The starting design is an antibody Fv that finds no well-defined position on its target, a GIY-YIG nuclease family protein from Fusobacteriaceae (possibly just one domain of it). All the structures and binding effects here are computed, not measured. Residues are numbered sequentially along each chain, not by an antibody scheme.

Target: MESNLWYVYMLRCEDNSIYTGIAKNYEKRFKEHLDGVGAKYTKSRKPVKIEKIFQCFTRSEASKLEYKIKKLTKIKKEKLIFE

Starting design: VH: QVQLQQSDAELVKPGASVKISCKASGYTFTSYLMHWAKQKPEQGLEWIGYIRPYSGSTKYNEKFKGKATLTADKSSSTAYMQLNSLTSEDSAVYFCKRDGGPHWGQGTTLTVSS VL: DIQMTQSPASLSVSVGETVTITCRASENIIDVLAWYQQKQGKSPQLLVYAADSLADGVPSRFSGSGSGTQYSLKINSLQSEDFGSYYCQHSLFIPYTFGGGTRLEIK

A model of the two together, with the target as the first chain:
């Protein structure tokens, strides 16, 4: 199934850290992370679950939001996830 | 073409409850959050909360906890908002709004009259 | 809660003029901000998302700007169809609060 929308997603990793990424299909992307073919960070820190998604209109919007979320402190990232 | 069709205007007495519907078409209902907002005449908009139709999970503006209850029926692609213990302060236009785009329902006017 | 302070509350201007509407957030909202236009009796219509991105079909005379806690919507060369109410909204942390609105009227 194809979609014109992009998502920013936040994953909880086994070491309790938070990984942020973008995808058109965040569920498929999560499975890639679980299988060790997603990202360098999640290869060494297995993801546990998807904690949060943000729906974006374009890849550019998703990339910009991803960058800004990555710059937040862990406390602020935990607040985004809690909601 | 995404459409959000809300139920008709309601005139109700104080203390009653009302259930406003928002029927979605033109997209996969379960893929997007549904938000609700309140607007009193010539006043601003207030965000009430959202529902995730896939799971039924909800988040509320604390101001509306106990006042509003959000539900969704996947089989009919319809979101609902129930408002309880109505007072004149609940008289407003209520909107549903799909997440991730420009799509709003047409609004449902609620008049609570003593 | 993040408060959105929108100004001015109303503005009376002529066709062809340029206006700027501002929203101040009580804390950094990292550009997670939208601008809406609302005609009387109608639902809001999205103008700008992500602080500076125009929604599809919105004329280029509209532009959004700002970062951090300060955001603006600019309308160049106002047209008759631009009169109505304008709202900002952040969607970073719940509740997703709106600004108080700006009513833009013909002079």
């Amino acid at each position: 199934m194809e979609s014109n929308l992009w998502y920013v997603y936040m994953l909880r990793c086994e070491d309790n850290s938070i990984y942020t990424g973008i995808a058109k299909n965040y569920e498929k992307r999560f499975k890639e992370h679980l299988d060790g073919v997603g990202a360098k960070y999640t290869k060494s820190r297995k993801p546990v679950k998807i904690e949060k998604i943000f729906q974006c209109f374009t890849r550019s919007e998703a990339s910009k939001l991803e960058y800004k979320i990555k710059k937040l402190t862990k406390i602020k990232k935990e607040k985004l996830i809690f909601e | 073409q995404v459409q959000l069709q809300q139920s008709d205007a309601e005139l109700v007495k104080p203390g009653a409850s009302v259930k406003i519907s928002c029927k979605a078409s033109g997209y996969t209902f379960t893929s997007y959050l549904m938000h609700w907002a309140k607007q009193k005449p010539e006043q601003g908009l207030e965000w009430i909360g959202y529902i995730r139709p896939y799971s039924g999970s909800t988040k509320y503006n604390e101001k509306f906890k106990g006042k509003a209850t959000l539900t969704a029926d996947k089989s009919s692609s319809t979101a609902y908002m129930q408002l309880n213990s109505l007072t004149s302060e609940d008289s407003a236009v209520y909107f549903c709004k799909r997440d991730g785009g420009p799509h709003w329902g047409q609004g449902t006017t609620l008049t609570v009259s003593s | 809660d993040i408060q959105m302070t929108q100004s001015p509350a109303s503005l009376s201007v002529s066709v062809g003029e340029t206006v700027t509407i501002t929203c101040r957030a009580s804390e950094n909202i990292i550009d997670v901000l939208a601008w809406y236009q609302q005609k009387q009796g109608k639902s809001p219509q999205l103008l700008v998302y992500a602080a500076d991105s125009l929604a599809d079909g919105v004329p280029s005379r509209f532009s959004g700007s700002g970062s951090g806690t300060q955001y603006s919507l600019k309308i160049n060369s106002l047209q008759s169809e631009d009169f109505g109410s304008y709202y900002c909204q952040h969607s970073l942390f719940i509740p997703y609060t709106f600004g108080g609105g700006t009513r833009l009227e013909i002079k």

Each step mutates the best design so far, the incumbent. The first, heavy-chain D99Y+G100D with light-chain Y96I, ranks lower than the start. It puts a ring into CDR-H3, shifts that loop's acid along by one position and takes a ring out of CDR-L3. Neither design docks reliably, so contacts cannot explain the difference.

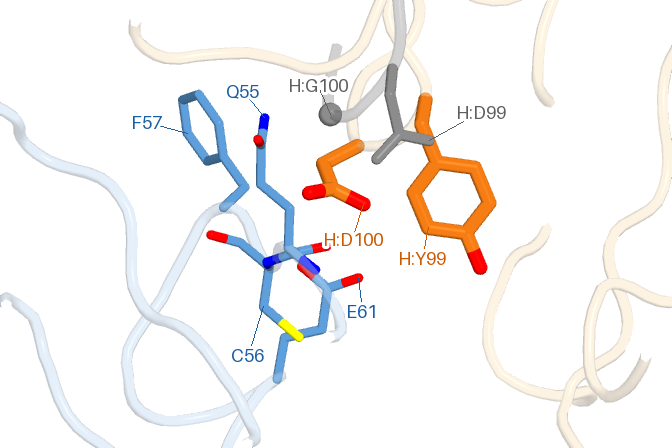
Heavy-chain D99Y+G100D near target Q55, F57 and E61, with old side chains gray, new ones orange and target residues blue. Dashes in these pictures mark polar contacts in a single prediction; a bond that most other predictions lack is treated as absent in the text.

Heavy-chain G100N with light-chain I30L+A51G is also expected to hurt. An amide in CDR-H3 and modest changes to CDR-L1 and CDR-L2 leave the pose unresolved.

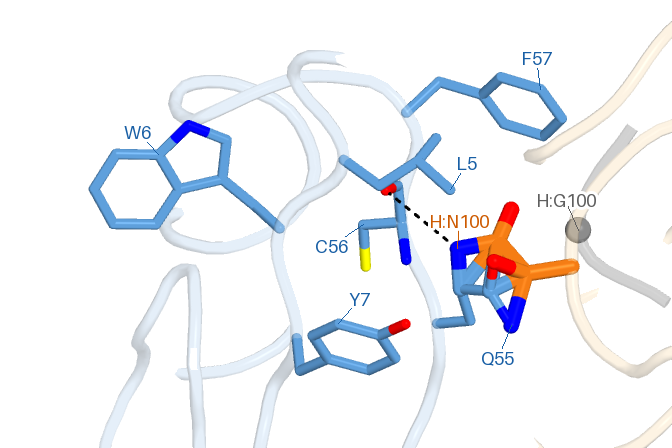
Heavy-chain G100N with target L5, Y7, Q55 and F57.

Light-chain I30W+Y49L+Y96W is predicted to impair binding. Tryptophans enter CDR-L1 and CDR-L3 while the framework loses a ring, and there is still no dependable interface to interpret.

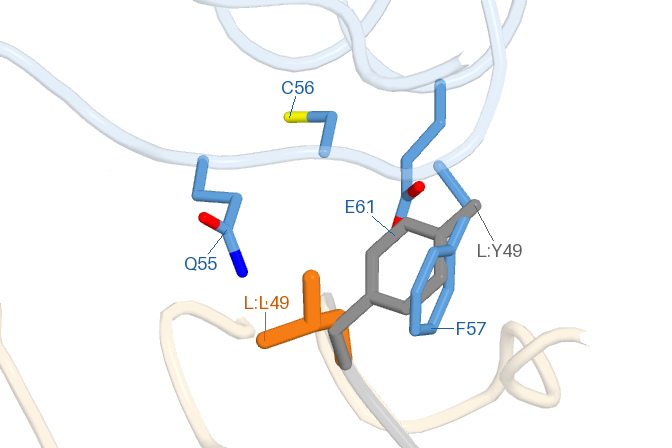
Light-chain Y49L near target F57 and E61, with the old binder laid onto the new pose.

Heavy-chain D99E+G100Y with light-chain F93Y ranks higher and becomes the incumbent. The Fv now has a defined seat. In CDR-H3, E99 lies against target Q55, while Y100 hydrogen-bonds to that strand residue's backbone and rests on both it and target F57. In CDR-L3, Y93 lies along target K79 and forms a hydrogen bond with it. Replacing a flexible glycine with tyrosine plausibly gives CDR-H3 an anchor, but the three mutations arrive together and share the credit.

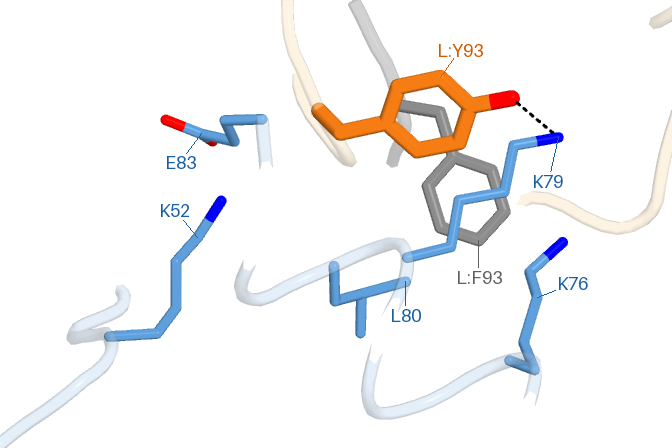
Light-chain F93Y among target K76, K79, L80 and E83.

Heavy-chain G101S leaves the ranking essentially unchanged and is not kept. Glycine and serine alike only graze target F57, so this CDR-H3 position seems to contribute little directly.

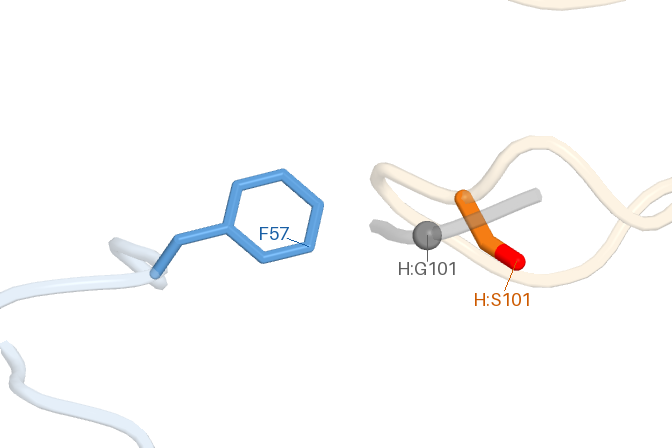
Heavy-chain G101S beside target F57.

Heavy-chain G26I with light-chain V32W+Y49L is predicted to diminish binding sharply, and the pose is lost. In the incumbent, heavy-chain G26 and light-chain V32 just brush target E2 and L65, respectively, whereas light-chain Y49 leans on target F57 and E61. Leucine may be a poor substitute for that flat ring, or the tryptophan may not fit.

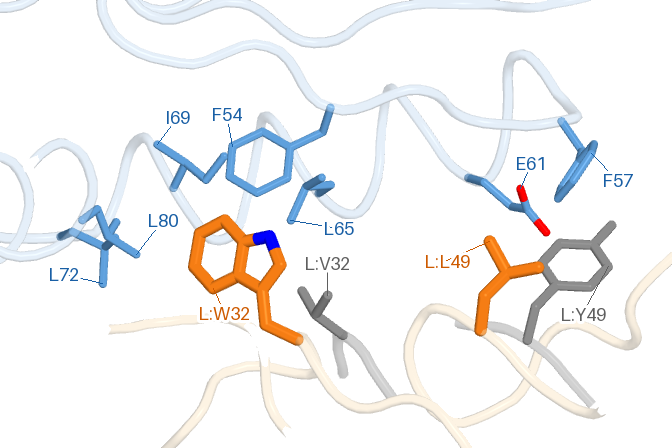
Light-chain V32W+Y49L facing target F54, F57, E61 and L65.

Heavy-chain R98L with light-chain I30V+Y49V ranks far lower, again without a settled pose. Leucine cannot make the salt bridge from heavy-chain R98 to target E2. The valines shorten light-chain I30, which nestles against target L65, K68 and L72, and remove the ring of light-chain Y49. Any of these losses could matter.

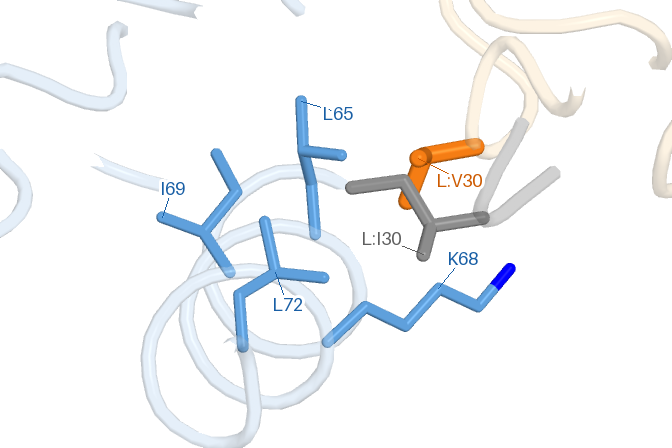
Light-chain I30V with target L65, K68, I69 and L72.

Heavy-chain Y27F+Y50S with light-chain N28R is expected to be a much weaker binder, and its placement becomes uncertain. The old contacts explain little. Heavy-chain Y27 and Y50 only skim target E2 and E83, respectively, and light-chain N28 hydrogen-bonds to target K76 through its backbone. An arginine near that lysine might be repelled, though this is conjecture.

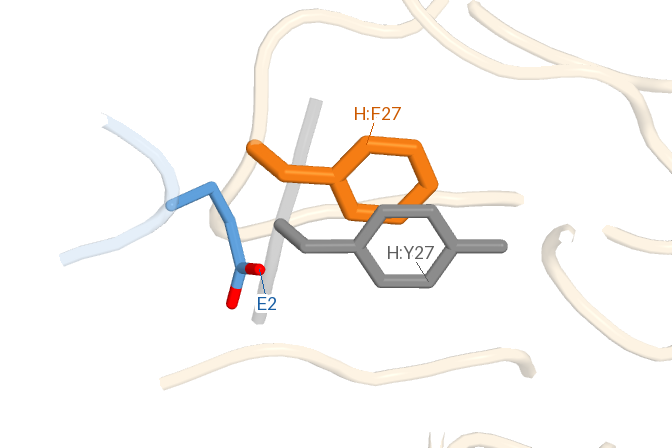
Heavy-chain Y27F near target E2.

Heavy-chain G26S with light-chain L92I+Y93F is predicted to impair binding severely, leaving no reliable pose. Heavy-chain G26 is peripheral, but light-chain L92 sits on target F54 and L80, its backbone bonded to target K52. Isoleucine moves the branch closer to the backbone, and phenylalanine lacks the hydroxyl that light-chain Y93 can offer target K79. The CDR-L3 pair is therefore the likelier cause, though not an isolated one.

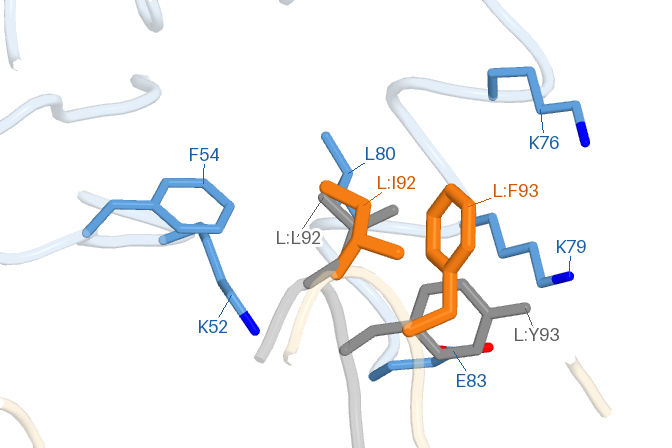
Light-chain L92I+Y93F with target K52, F54, K79 and L80.

Heavy-chain Y100W with light-chain I30E+L92Y also ranks far lower and fails to dock convincingly. Three contact points change at once. A larger ring replaces the one on target Q55 and F57, a charge replaces the isoleucine on target L65 and L72, and an aromatic replaces the leucine on target F54 and L80. Crowding and the cost of burying a carboxylate are both plausible.

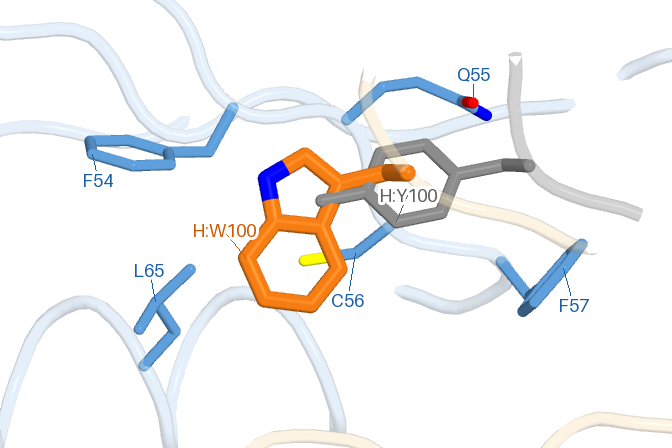
Heavy-chain Y100W with target F54, Q55, F57 and L65.

Heavy-chain Y54K+S57K+G101S is predicted to improve binding and is carried forward. Direct contacts do not show why: neither CDR-H2 position holds the target consistently before or after, and position 101 loses its faint touch on target F57. Since G101S alone made no clear difference, the lysines are the likelier contributors, perhaps through longer-range electrostatics.

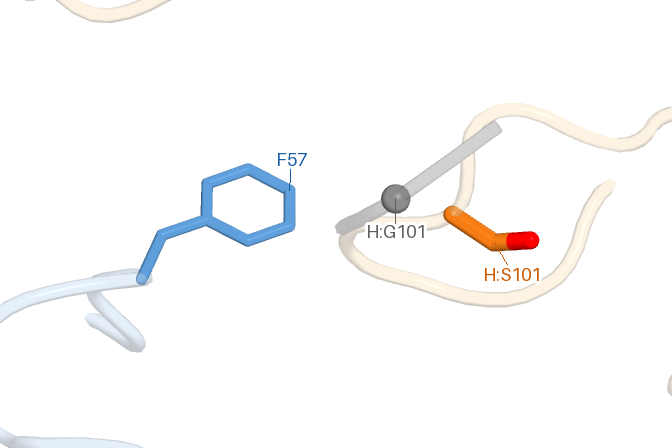
Heavy-chain G101S and target F57.

Light-chain L92Y, now by itself, is expected to hurt badly. Leucine covers target F54 and L80, whereas tyrosine keeps only L80. The backbone hydrogen bond to target K52, absent in this incumbent, reappears but does not compensate. The patch apparently needs leucine's fit more than a larger side chain.

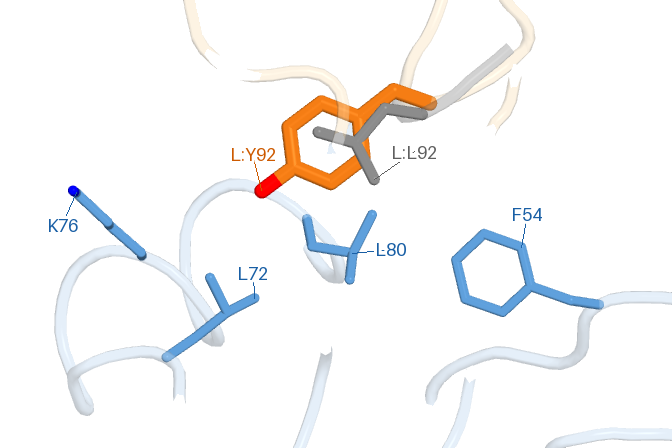
Light-chain L92Y with target F54, L72, K76 and L80.

Light-chain Y93F alone ranks far below the incumbent. The ring keeps target K79 and L80 and adds K76 and E83, and the backbone of light-chain I94 gains a hydrogen bond to target E83. Elsewhere, however, heavy-chain K59 loses its bond to the backbone of target E83, and light-chain I30 comes off target L65. Tyrosine shows no hydrogen bond of its own in this incumbent, so the hydroxyl may matter through how the whole Fv sits. More local contact need not mean a better interface.

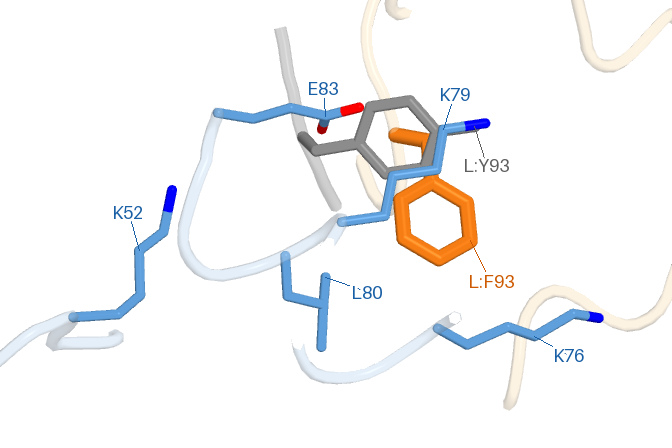
Light-chain Y93F among target K76, K79, L80 and E83.

Heavy-chain L33F is predicted to boost binding and joins the incumbent. Leucine at this CDR-H1 position has no lasting contact, while phenylalanine reaches target I53 and Q55, and its backbone hydrogen-bonds to Q55. The ring probably fills a gap over the strand, outweighing the contact that heavy-chain Y32 loses with target E2.

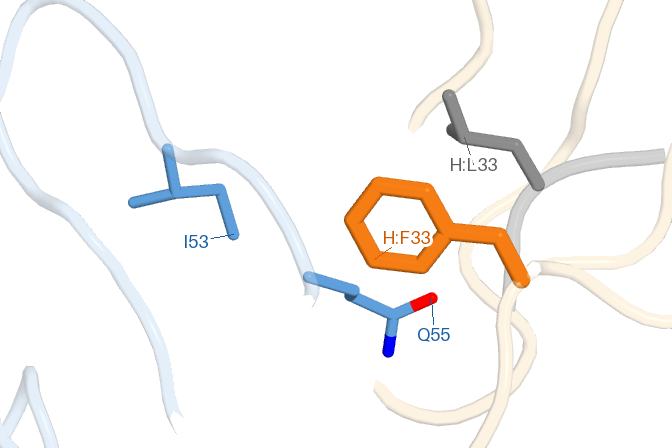
Heavy-chain L33F beside target I53 and Q55.

Light-chain E27Y+N28Q+L92I is expected to be a far weaker binder. Light-chain E27 forms salt bridges with target K76 and K79, which tyrosine scarcely reaches. The backbone bond from light-chain position 28 to target K76 disappears too. Isoleucine stays on target F54 and L80 but lacks the backbone bond to target K52 that leucine makes at this stage, and light-chain L46 leaves target F57. The lost charge pairing is a strong suspect, though the effects cannot be separated.

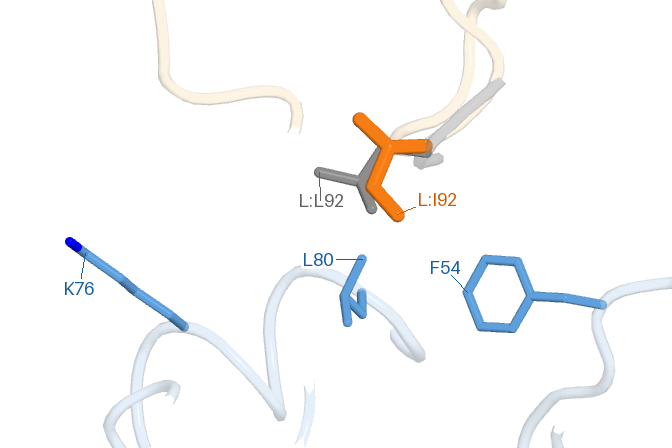
Light-chain L92I with target F54, K76 and L80.

The best design carries heavy-chain L33F+Y54K+S57K+D99E+G100Y+G101S and light-chain F93Y. It ranks far higher than the start, and its interface is predicted with confidence.

Final design: VH: QVQLQQSDAELVKPGASVKISCKASGYTFTSYFMHWAKQKPEQGLEWIGYIRPKSGKTKYNEKFKGKATLTADKSSSTAYMQLNSLTSEDSAVYFCKREYSPHWGQGTTLTVSS VL: DIQMTQSPASLSVSVGETVTITCRASENIIDVLAWYQQKQGKSPQLLVYAADSLADGVPSRFSGSGSGTQYSLKINSLQSEDFGSYYCQHSLYIPYTFGGGTRLEIK

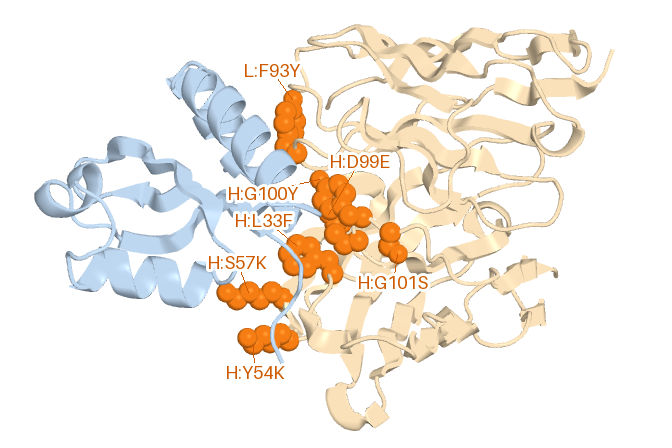
The final complex, with the target pale blue, the binder pale orange and side chains that differ from the start as orange spheres.

The predictions favor a binder that covers the target's strand around I53 and Q55, the adjoining F57 and the neighboring helices. Aromatic side chains suit the first two: heavy-chain F33 on target I53 and Q55, heavy-chain Y100 on target Q55 and F57 with heavy-chain E99 alongside, and light-chain Y49 on target F57 and E61. Aliphatic side chains suit the leucine-rich patches, with light-chain I30 on target L65 and L72 and light-chain L92 on target F54 and L80. Light-chain position 93 prefers tyrosine, lying over target K79 and L80.

Complementary charges surround this core. Light-chain E27 pairs with target K76 and K79, light-chain D31 with target K68 and, in the final model, heavy-chain K54 with target E27.

The clearest mutations to avoid are light-chain L92Y and Y93F, each strongly disfavored alone. With less certainty, because they come only in combinations, the predictions also argue against isoleucine at light-chain 92, removing the acid at light-chain 27 or the ring at light-chain 49, replacing light-chain I30, and enlarging heavy-chain Y100.